User: The target is a DUF86 domain-containing protein from Gammaproteobacteria.

Target sequence: MSISISKASVFIEELLAVIEDVYWECTTMEMKNLCFNAVRLLQTELTELTKVSVQDHHYDYEIIAYQDNTVLETLNQLGHMLTDCVLRTQTKNTLHPLLKQAQQVFAQK

Starting nanobody, numbered sequentially: QVQLVESGGGLVQPGRSLRLSCAASGYTISDSYSAWYRQAPGKQRELVASIVGEDSTYYADSVKGRFTISRDNGKNTVYLQMNSLKPEDTAVYYCNVDYGTYWGQGTQVTVSS

Backbone model:
Amino acid sequence: MSISISKASVFIEELLAVIEDVYWECTTMEMKNLCFNAVRLLQTELTELTKVSVQDHHYDYEIIAYQDNTVLETLNQLGHMLTDCVLRTQTKNTLHPLLKQAQQVFAQK
Amino acid sequence: QVQLVESGGGLVQPGRSLRLSCAASGYTISDSYSAWYRQAPGKQRELVASIVGEDSTYYADSVKGRFTISRDNGKNTVYLQMNSLKPEDTAVYYCNVDYGTYWGQGTQVTVSS
């Protein structure tokens, strides 16, 4: 199950925004480092997507900047540690569905 | 409505094994995060093991090499295989899914000679 490049770009922007909120709301250094790493990886991927011709944005998304599961592994590590953070209700309600969707969006085919 | 039903707890001697199960309804286990937590009397609840995505797992240092978290998507069930049990593993064990959103009622594990 895959999504278009245009939908993946929107998803990555939404995920970046909420992970930035997690960064500021969580006080542990381990979690802040995971958030920083996730943001860096997602920003790199988003930059690669901006290089794709607009005519090709209807094609199925596949990860461009990374050959392995690095993005998904980083998001999974963040997920494993998430319950150690006290997040605002709005941040949790936004984050949980996006992390669930990330399993499909970034899955290797 | 999401329901989580834990089973498999009990009283066992040190060095023995138990397998905990958490059967979910109203929530698909393969979609998200699943975890086992435990809480001993007078102590804070602690994360024991978690699984997210296809095979990403985490274990607390105190249980690494002895406990294994797994999932059966066909049965919509999360397992915790607990080997080489020690008295310090005595606690109520809780199933958690969706990053802290849903919790089971817990199953008691007691390791005593």
């Amino acid at each position: 199950m895959s999504i278009s490049i245009s939908k993946a770009s929107v998803f990555i922007e939404e995920l970046l925004a909420v992970i930035e909120d997690v960064y500021w709301e969580c006080t542990t250094m381990e979690m802040k480092n995971l958030c920083f790493n996730a943001v860096r990886l997602l920003q790199t991927e988003l930059t690669e997507l901006t290089k794709v011709s607009v005519q090709d944005h209807h094609y199925d998304y596949e990860i461009i900047a990374y050959q392995d599961n690095t993005v998904l592994e980083t998001l999974n590590q963040l997920g494993h540690m998430l319950t150690d953070c006290v997040l605002r209700t709005q941040t949790k309600n936004t984050l949980h569905p996006l992390l669930k969707q990330a399993q499909q969006v970034f899955a290797q085919k | 409505q999401v329901q989580l039903v834990e089973s498999g707890g009990g009283l066992v001697q040190p060095g023995r094994s138990l397998r905990l199960s958490c059967a979910a309804s109203g929530y698909t286990i393969s979609d998200s995060y699943s975890a086992w937590y435990r809480q001993a009397p007078g102590k804070q609840r602690e994360l024991v093991a978690s699984i997210v995505g296809e095979d990403s797992t985490y274990y607390a240092d105190s249980v690494k090499g002895r406990f294994t978290i797994s999932r059966d998507n066909g049965k919509n069930t999360v397992y915790l295989q607990m080997n080489s049990l020690k008295p310090e593993d005595t606690a109520v064990y809780y199933c958690n899914v969706d990053y802290g959103t849903y919790w089971g009622q817990g199953t008691q594990v007691t390791v005593s000679s």

Reply: Every structure and binding effect described here is computed rather than measured.

User: The first round swaps the nanobody's I to L at position 29, S to D at 32 and V to I at 52. What happens?

Reply: Predicted affinity rises, making this the parent sequence. In CDR2, I52 keeps valine's contacts with target N76 and H80 and also reaches G79, plausibly because its extra carbon fills space beside the glycine. In CDR1, D32 gains contact with target K100, a suitable partner for an acid, while position 29 still makes no steady contact. No swap can take sole credit.

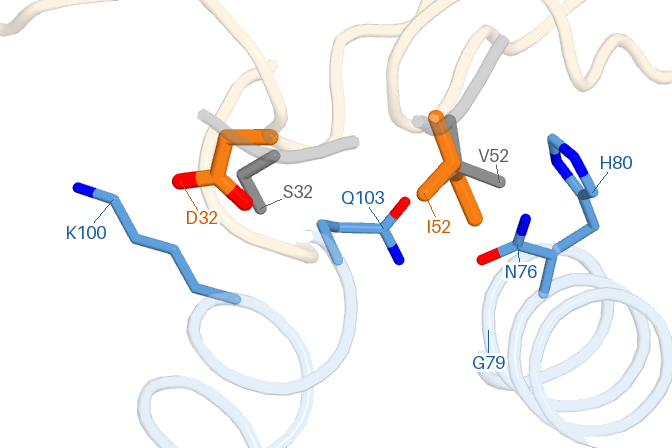
V to I at 52 and S to D at 32 near target N76, G79, H80 and K100, with old side chains gray, new ones orange and target residues blue. Only one of the repeated predictions is pictured each time, with dashes for its possible hydrogen bonds; the text goes by what most predictions agree on, which may be fewer bonds.

User: What about D to N at position 31 and I to V at 52?

Reply: This variant is predicted to bind more weakly, so the parent stays. V52 loses target G79, and CDR1's N31 only grazes Q103, where D31 hydrogen-bonded to Q104. Either loss could matter.

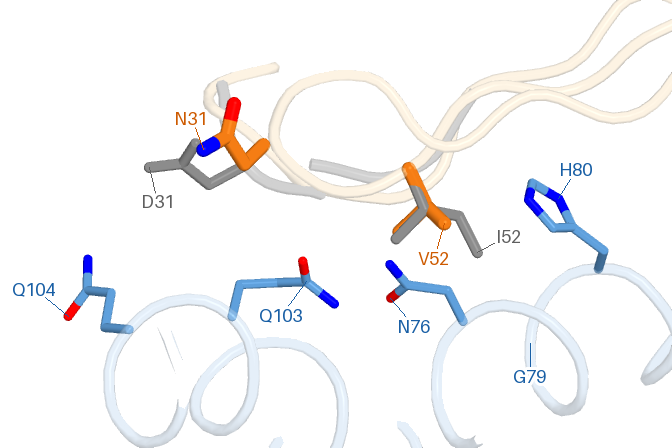
I to V at 52 and D to N at 31, with target N76, G79, H80, Q103 and Q104.

User: And E to V at position 54 with D to H at 98?

Reply: The pair is predicted to be advantageous and is carried forward. In CDR3, D98 only brushed target H96, whereas H98 rests against it, perhaps because a ring offers more surface. Position 54 in CDR2 makes no steady contact either way, so contacts cannot explain any part it plays.

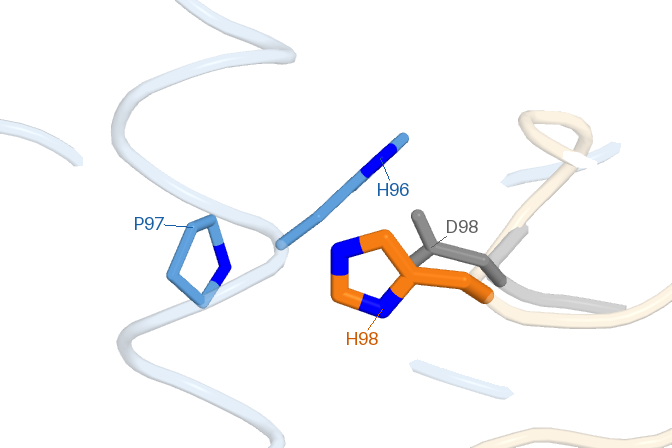
D to H at 98, beside target H96 and P97.

User: Next come I to L at position 52, S to N at 56 and Y to F at 99.

Reply: Predicted affinity falls sharply, and no reliable pose emerges. In the parent, CDR2's S56 hydrogen-bonds to target H80, and CDR3's Y99 lies against G79, L82, H96 and L99. Reshaping 52, enlarging 56 and removing the hydroxyl at 99 may disturb both patches at once.

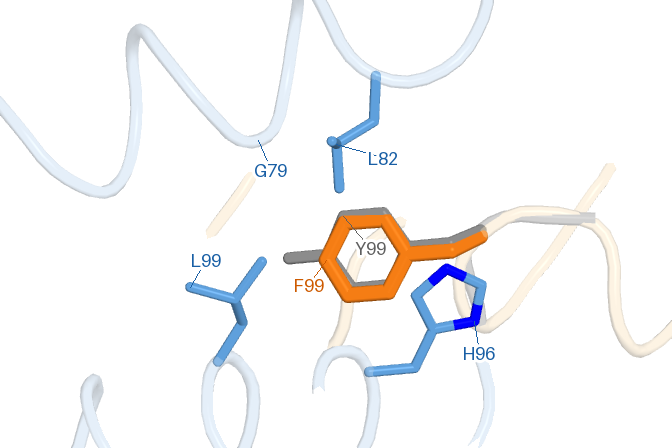
Y to F at 99, overlaid on the parent's pose, with target G79, L82, H96 and L99.

User: How do Y to W at position 33 and Y to E at 99 fare?

Reply: They are predicted to be very damaging. CDR1's Y33 barely met the target, while W33 hydrogen-bonds to H80 and the N76 backbone and touches G79 and L99. E99 hydrogen-bonds to target T83 but gives up G79 and L99. Elsewhere, D32 gains a bond to target H96, D31 loses Q104 and I52 loses G79. The new bonds may not repay placing a charge beside the target's nonpolar L82.

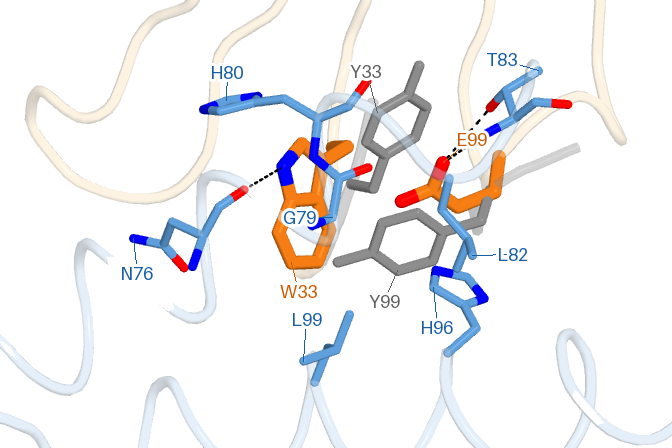
Y to W at 33 and Y to E at 99, with target N76, G79, H80, L82, T83, H96 and L99.

User: Suppose we swap D to S at position 31 and I to D at 52.

Reply: The model predicts much weaker binding and cannot place the nanobody confidently. D31's hydrogen bond to target Q104 is at stake, and an acid probably substitutes poorly for isoleucine's hydrocarbon against N76, G79 and H80.

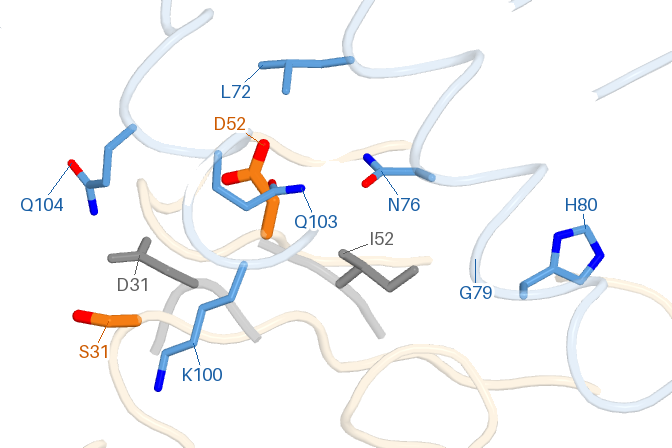
I to D at 52 and D to S at 31, near target N76, G79, H80, Q103 and Q104.

User: What do D to T at position 32 and Y to T at 33 do?

Reply: Predicted affinity drops steeply, with no dependable pose. The charge beside target K100 disappears. Y33 only skimmed target G79, H80 and T83, so its ring might matter more for supporting the nanobody's loops.

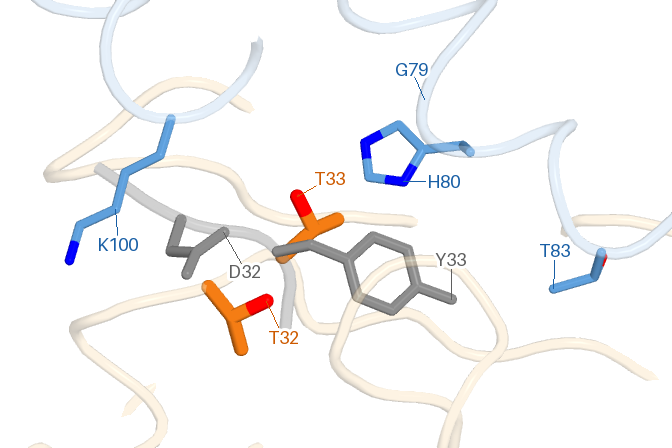
Y to T at 33 and D to T at 32, with target G79, H80, T83 and K100.

User: How about D to R at position 31 and Y to F at 33?

Reply: This design is predicted to bind more tightly and becomes the parent sequence. R31 keeps contact with target Q103 but loses the hydrogen bond to Q104, which therefore seems dispensable. F33 only brushes target G79, and H98 now also meets K100. These contacts only partly explain the gain.

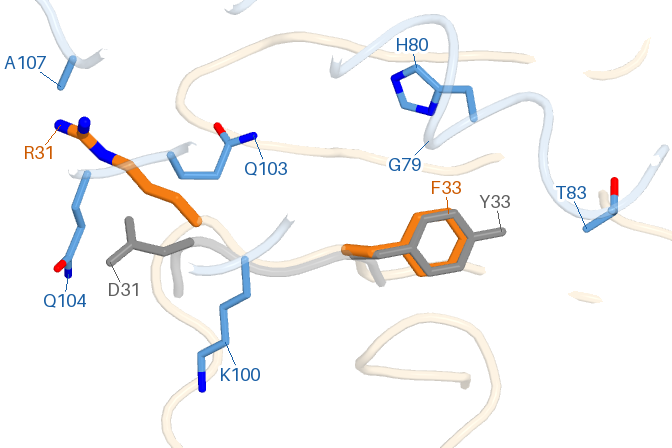
D to R at 31 and Y to F at 33, near target G79, Q103, Q104 and A107.

User: Now consider Y to H at position 27 and S to T at 50.

Reply: A large fall in affinity is predicted. CDR1's Y27 hydrogen-bonded to target K100, which the shorter H27 hardly reaches. CDR2's T50 keeps serine's bond to target H80, while K100 gains a salt bridge with the nanobody's D32 and a backbone bond with its T28. The contacts leave so large a loss unexplained.

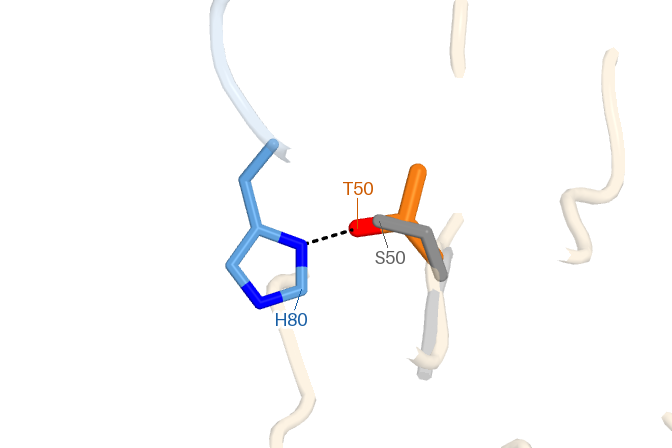
S to T at 50, beside target H80.

User: What follows from I to Y at position 52 and Y to N at 99?

Reply: Much weaker binding is predicted, and the pose is uncertain. Tyrosine may be too bulky beside target G79 and H80, and asparagine too small and polar to cover L82 and L99.

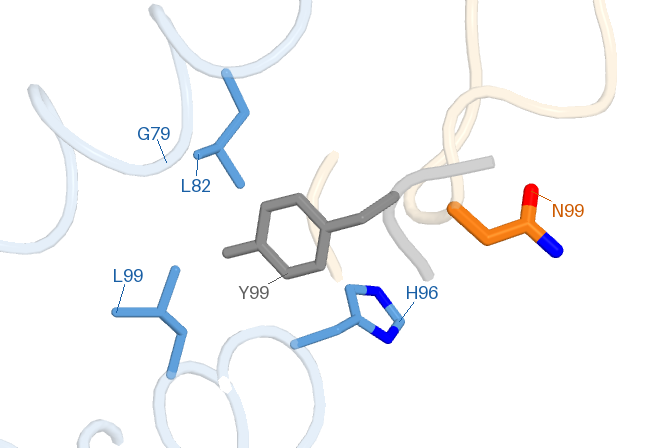
Y to N at 99, with target G79, L82, H96 and L99.

User: And Y to W at position 27, S to N at 50 and H to V at 98?

Reply: Together they are predicted to be highly damaging, leaving no trustworthy pose. They remove the hydroxyls that bonded to target K100 and H80, along with the ring lying against H96 and K100. Their effects cannot be separated.

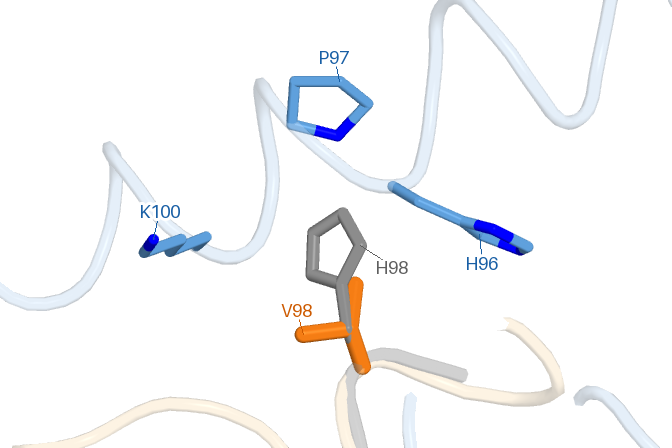
H to V at 98, overlaid on the parent's pose, with target H96, P97 and K100.

User: What about I to Y at position 51 and I to S at 52?

Reply: Predicted affinity plunges, and the placement is unreliable. Serine probably covers too little of target N76, G79 and H80. I51 scarcely touched H80, so a large ring there might act by distorting CDR2.

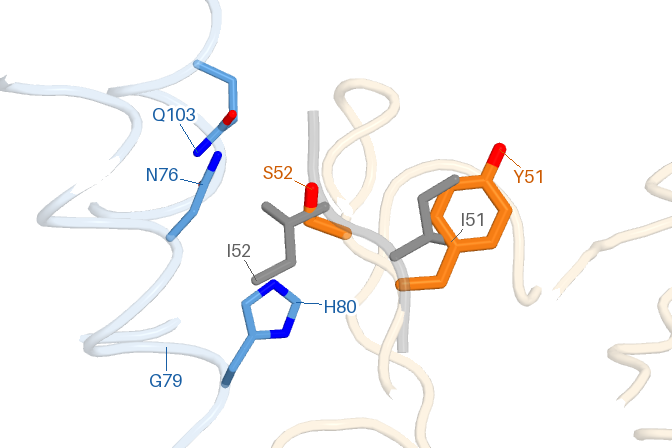
I to S at 52 and I to Y at 51, with target N76, G79, H80 and Q103.

User: How does the design respond to R to K at position 31 and Y to R at 99?

Reply: It is predicted to bind far more weakly, without a settled pose. Lysine keeps the charge that sat by target Q103. Arginine at 99 seems the likelier problem, bringing charge to the target's L82 and L99.

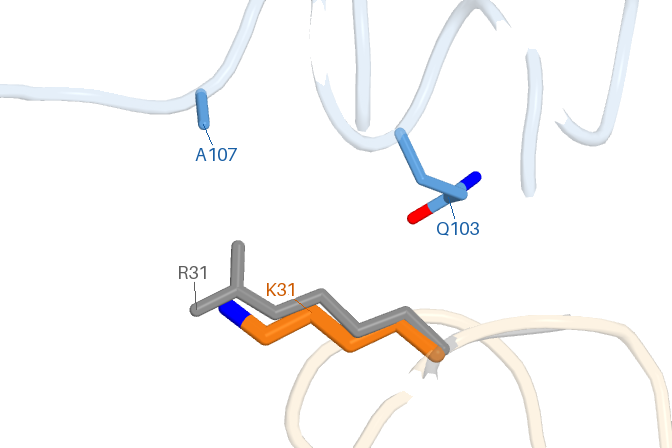
R to K at 31, overlaid on the parent's pose, with target Q103 and A107.

User: Take F to I at position 33 and S to G at 50.

Reply: The prediction is a severe loss of affinity, with no convincing pose. Glycine lacks the hydroxyl that bonded to target H80. F33 only grazed G79, so any cost of losing its ring is probably indirect.

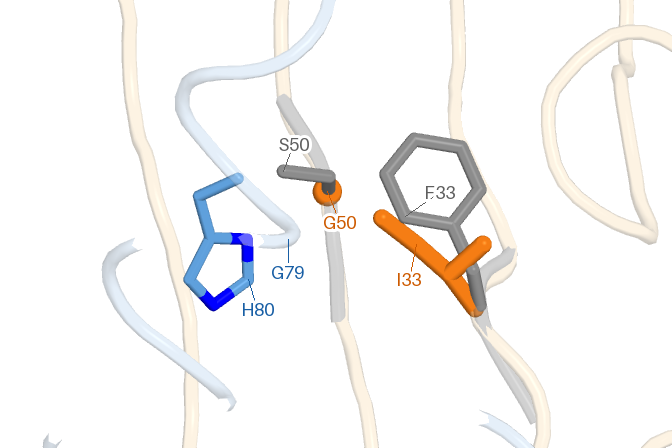
F to I at 33 and S to G at 50, overlaid on the parent's pose, with target G79 and H80.

User: What happens with I to L at position 52 and G to S at 53?

Reply: These swaps are predicted to be strongly damaging, and the pose is doubtful. Leucine branches differently and may fit target G79 and H80 less well. G53 only brushed target Q103, but glycine's flexibility could help CDR2 turn.

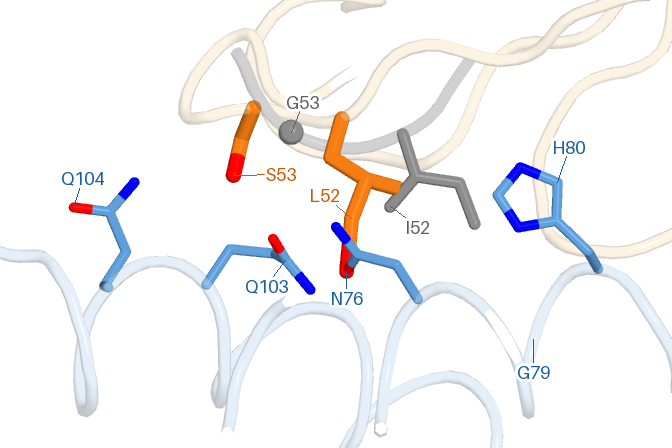
I to L at 52 and G to S at 53, with target N76, G79, H80, Q103 and Q104.

User: And D to S at position 32 with F to W at 33?

Reply: Predicted affinity falls a long way, with no secure pose. Serine gives up the charge near target K100, and tryptophan may crowd G79. The starting design did have a pose with S32, and round five had one with W33, so context likely matters.

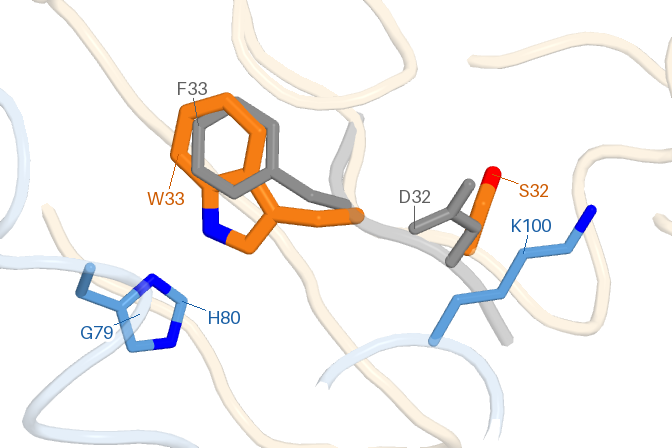
F to W at 33 and D to S at 32, overlaid on the parent's pose, with target G79, H80 and K100.

User: Which design is best overall?

Reply: The parent sequence from round eight, which also carries the swaps from rounds one and three. It has a confidently modelled interface and is predicted to bind far more tightly than the start.

Its sequence is: QVQLVESGGGLVQPGRSLRLSCAASGYTLSRDFSAWYRQAPGKQRELVASIIGVDSTYYADSVKGRFTISRDNGKNTVYLQMNSLKPEDTAVYYCNVHYGTYWGQGTQVTVSS

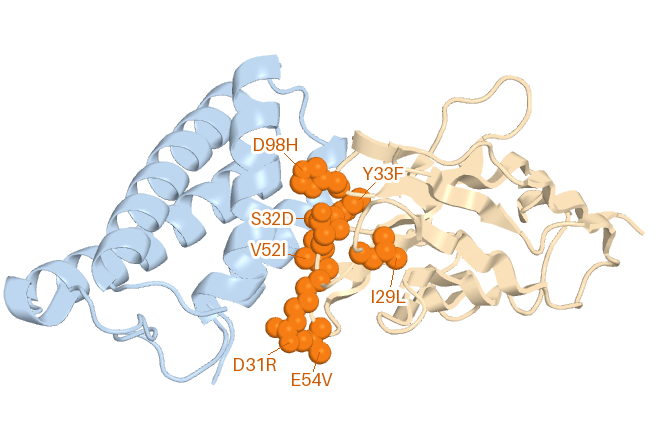
The final complex, with the target pale blue, the nanobody pale orange and side chains that differ from the start as orange spheres.

User: So what does this target want from a binder?

Reply: The predictions favor close coverage of its helical surface from N76 to T83 and H96 to Q103. Nonpolar I52 fits against target N76, G79 and H80, and aromatic Y99 covers G79, L82, H96 and L99. Small, polar S50 and S56 hydrogen-bond to target H80, with the nanobody's Y58 against H80 and its framework Y37 against T83. Target K100 is met by Y27's hydroxyl, acidic D32 and the ring of H98, which also touches H96. R31's long side chain lies along target Q103.

The predictions argue against replacing I52, Y99 or S50, especially with charge at 52 or 99, and against either small side chains or tryptophan at 33. Extra hydrogen bonds do not guarantee higher predicted affinity. Because every round combines swaps, these preferences remain inferences.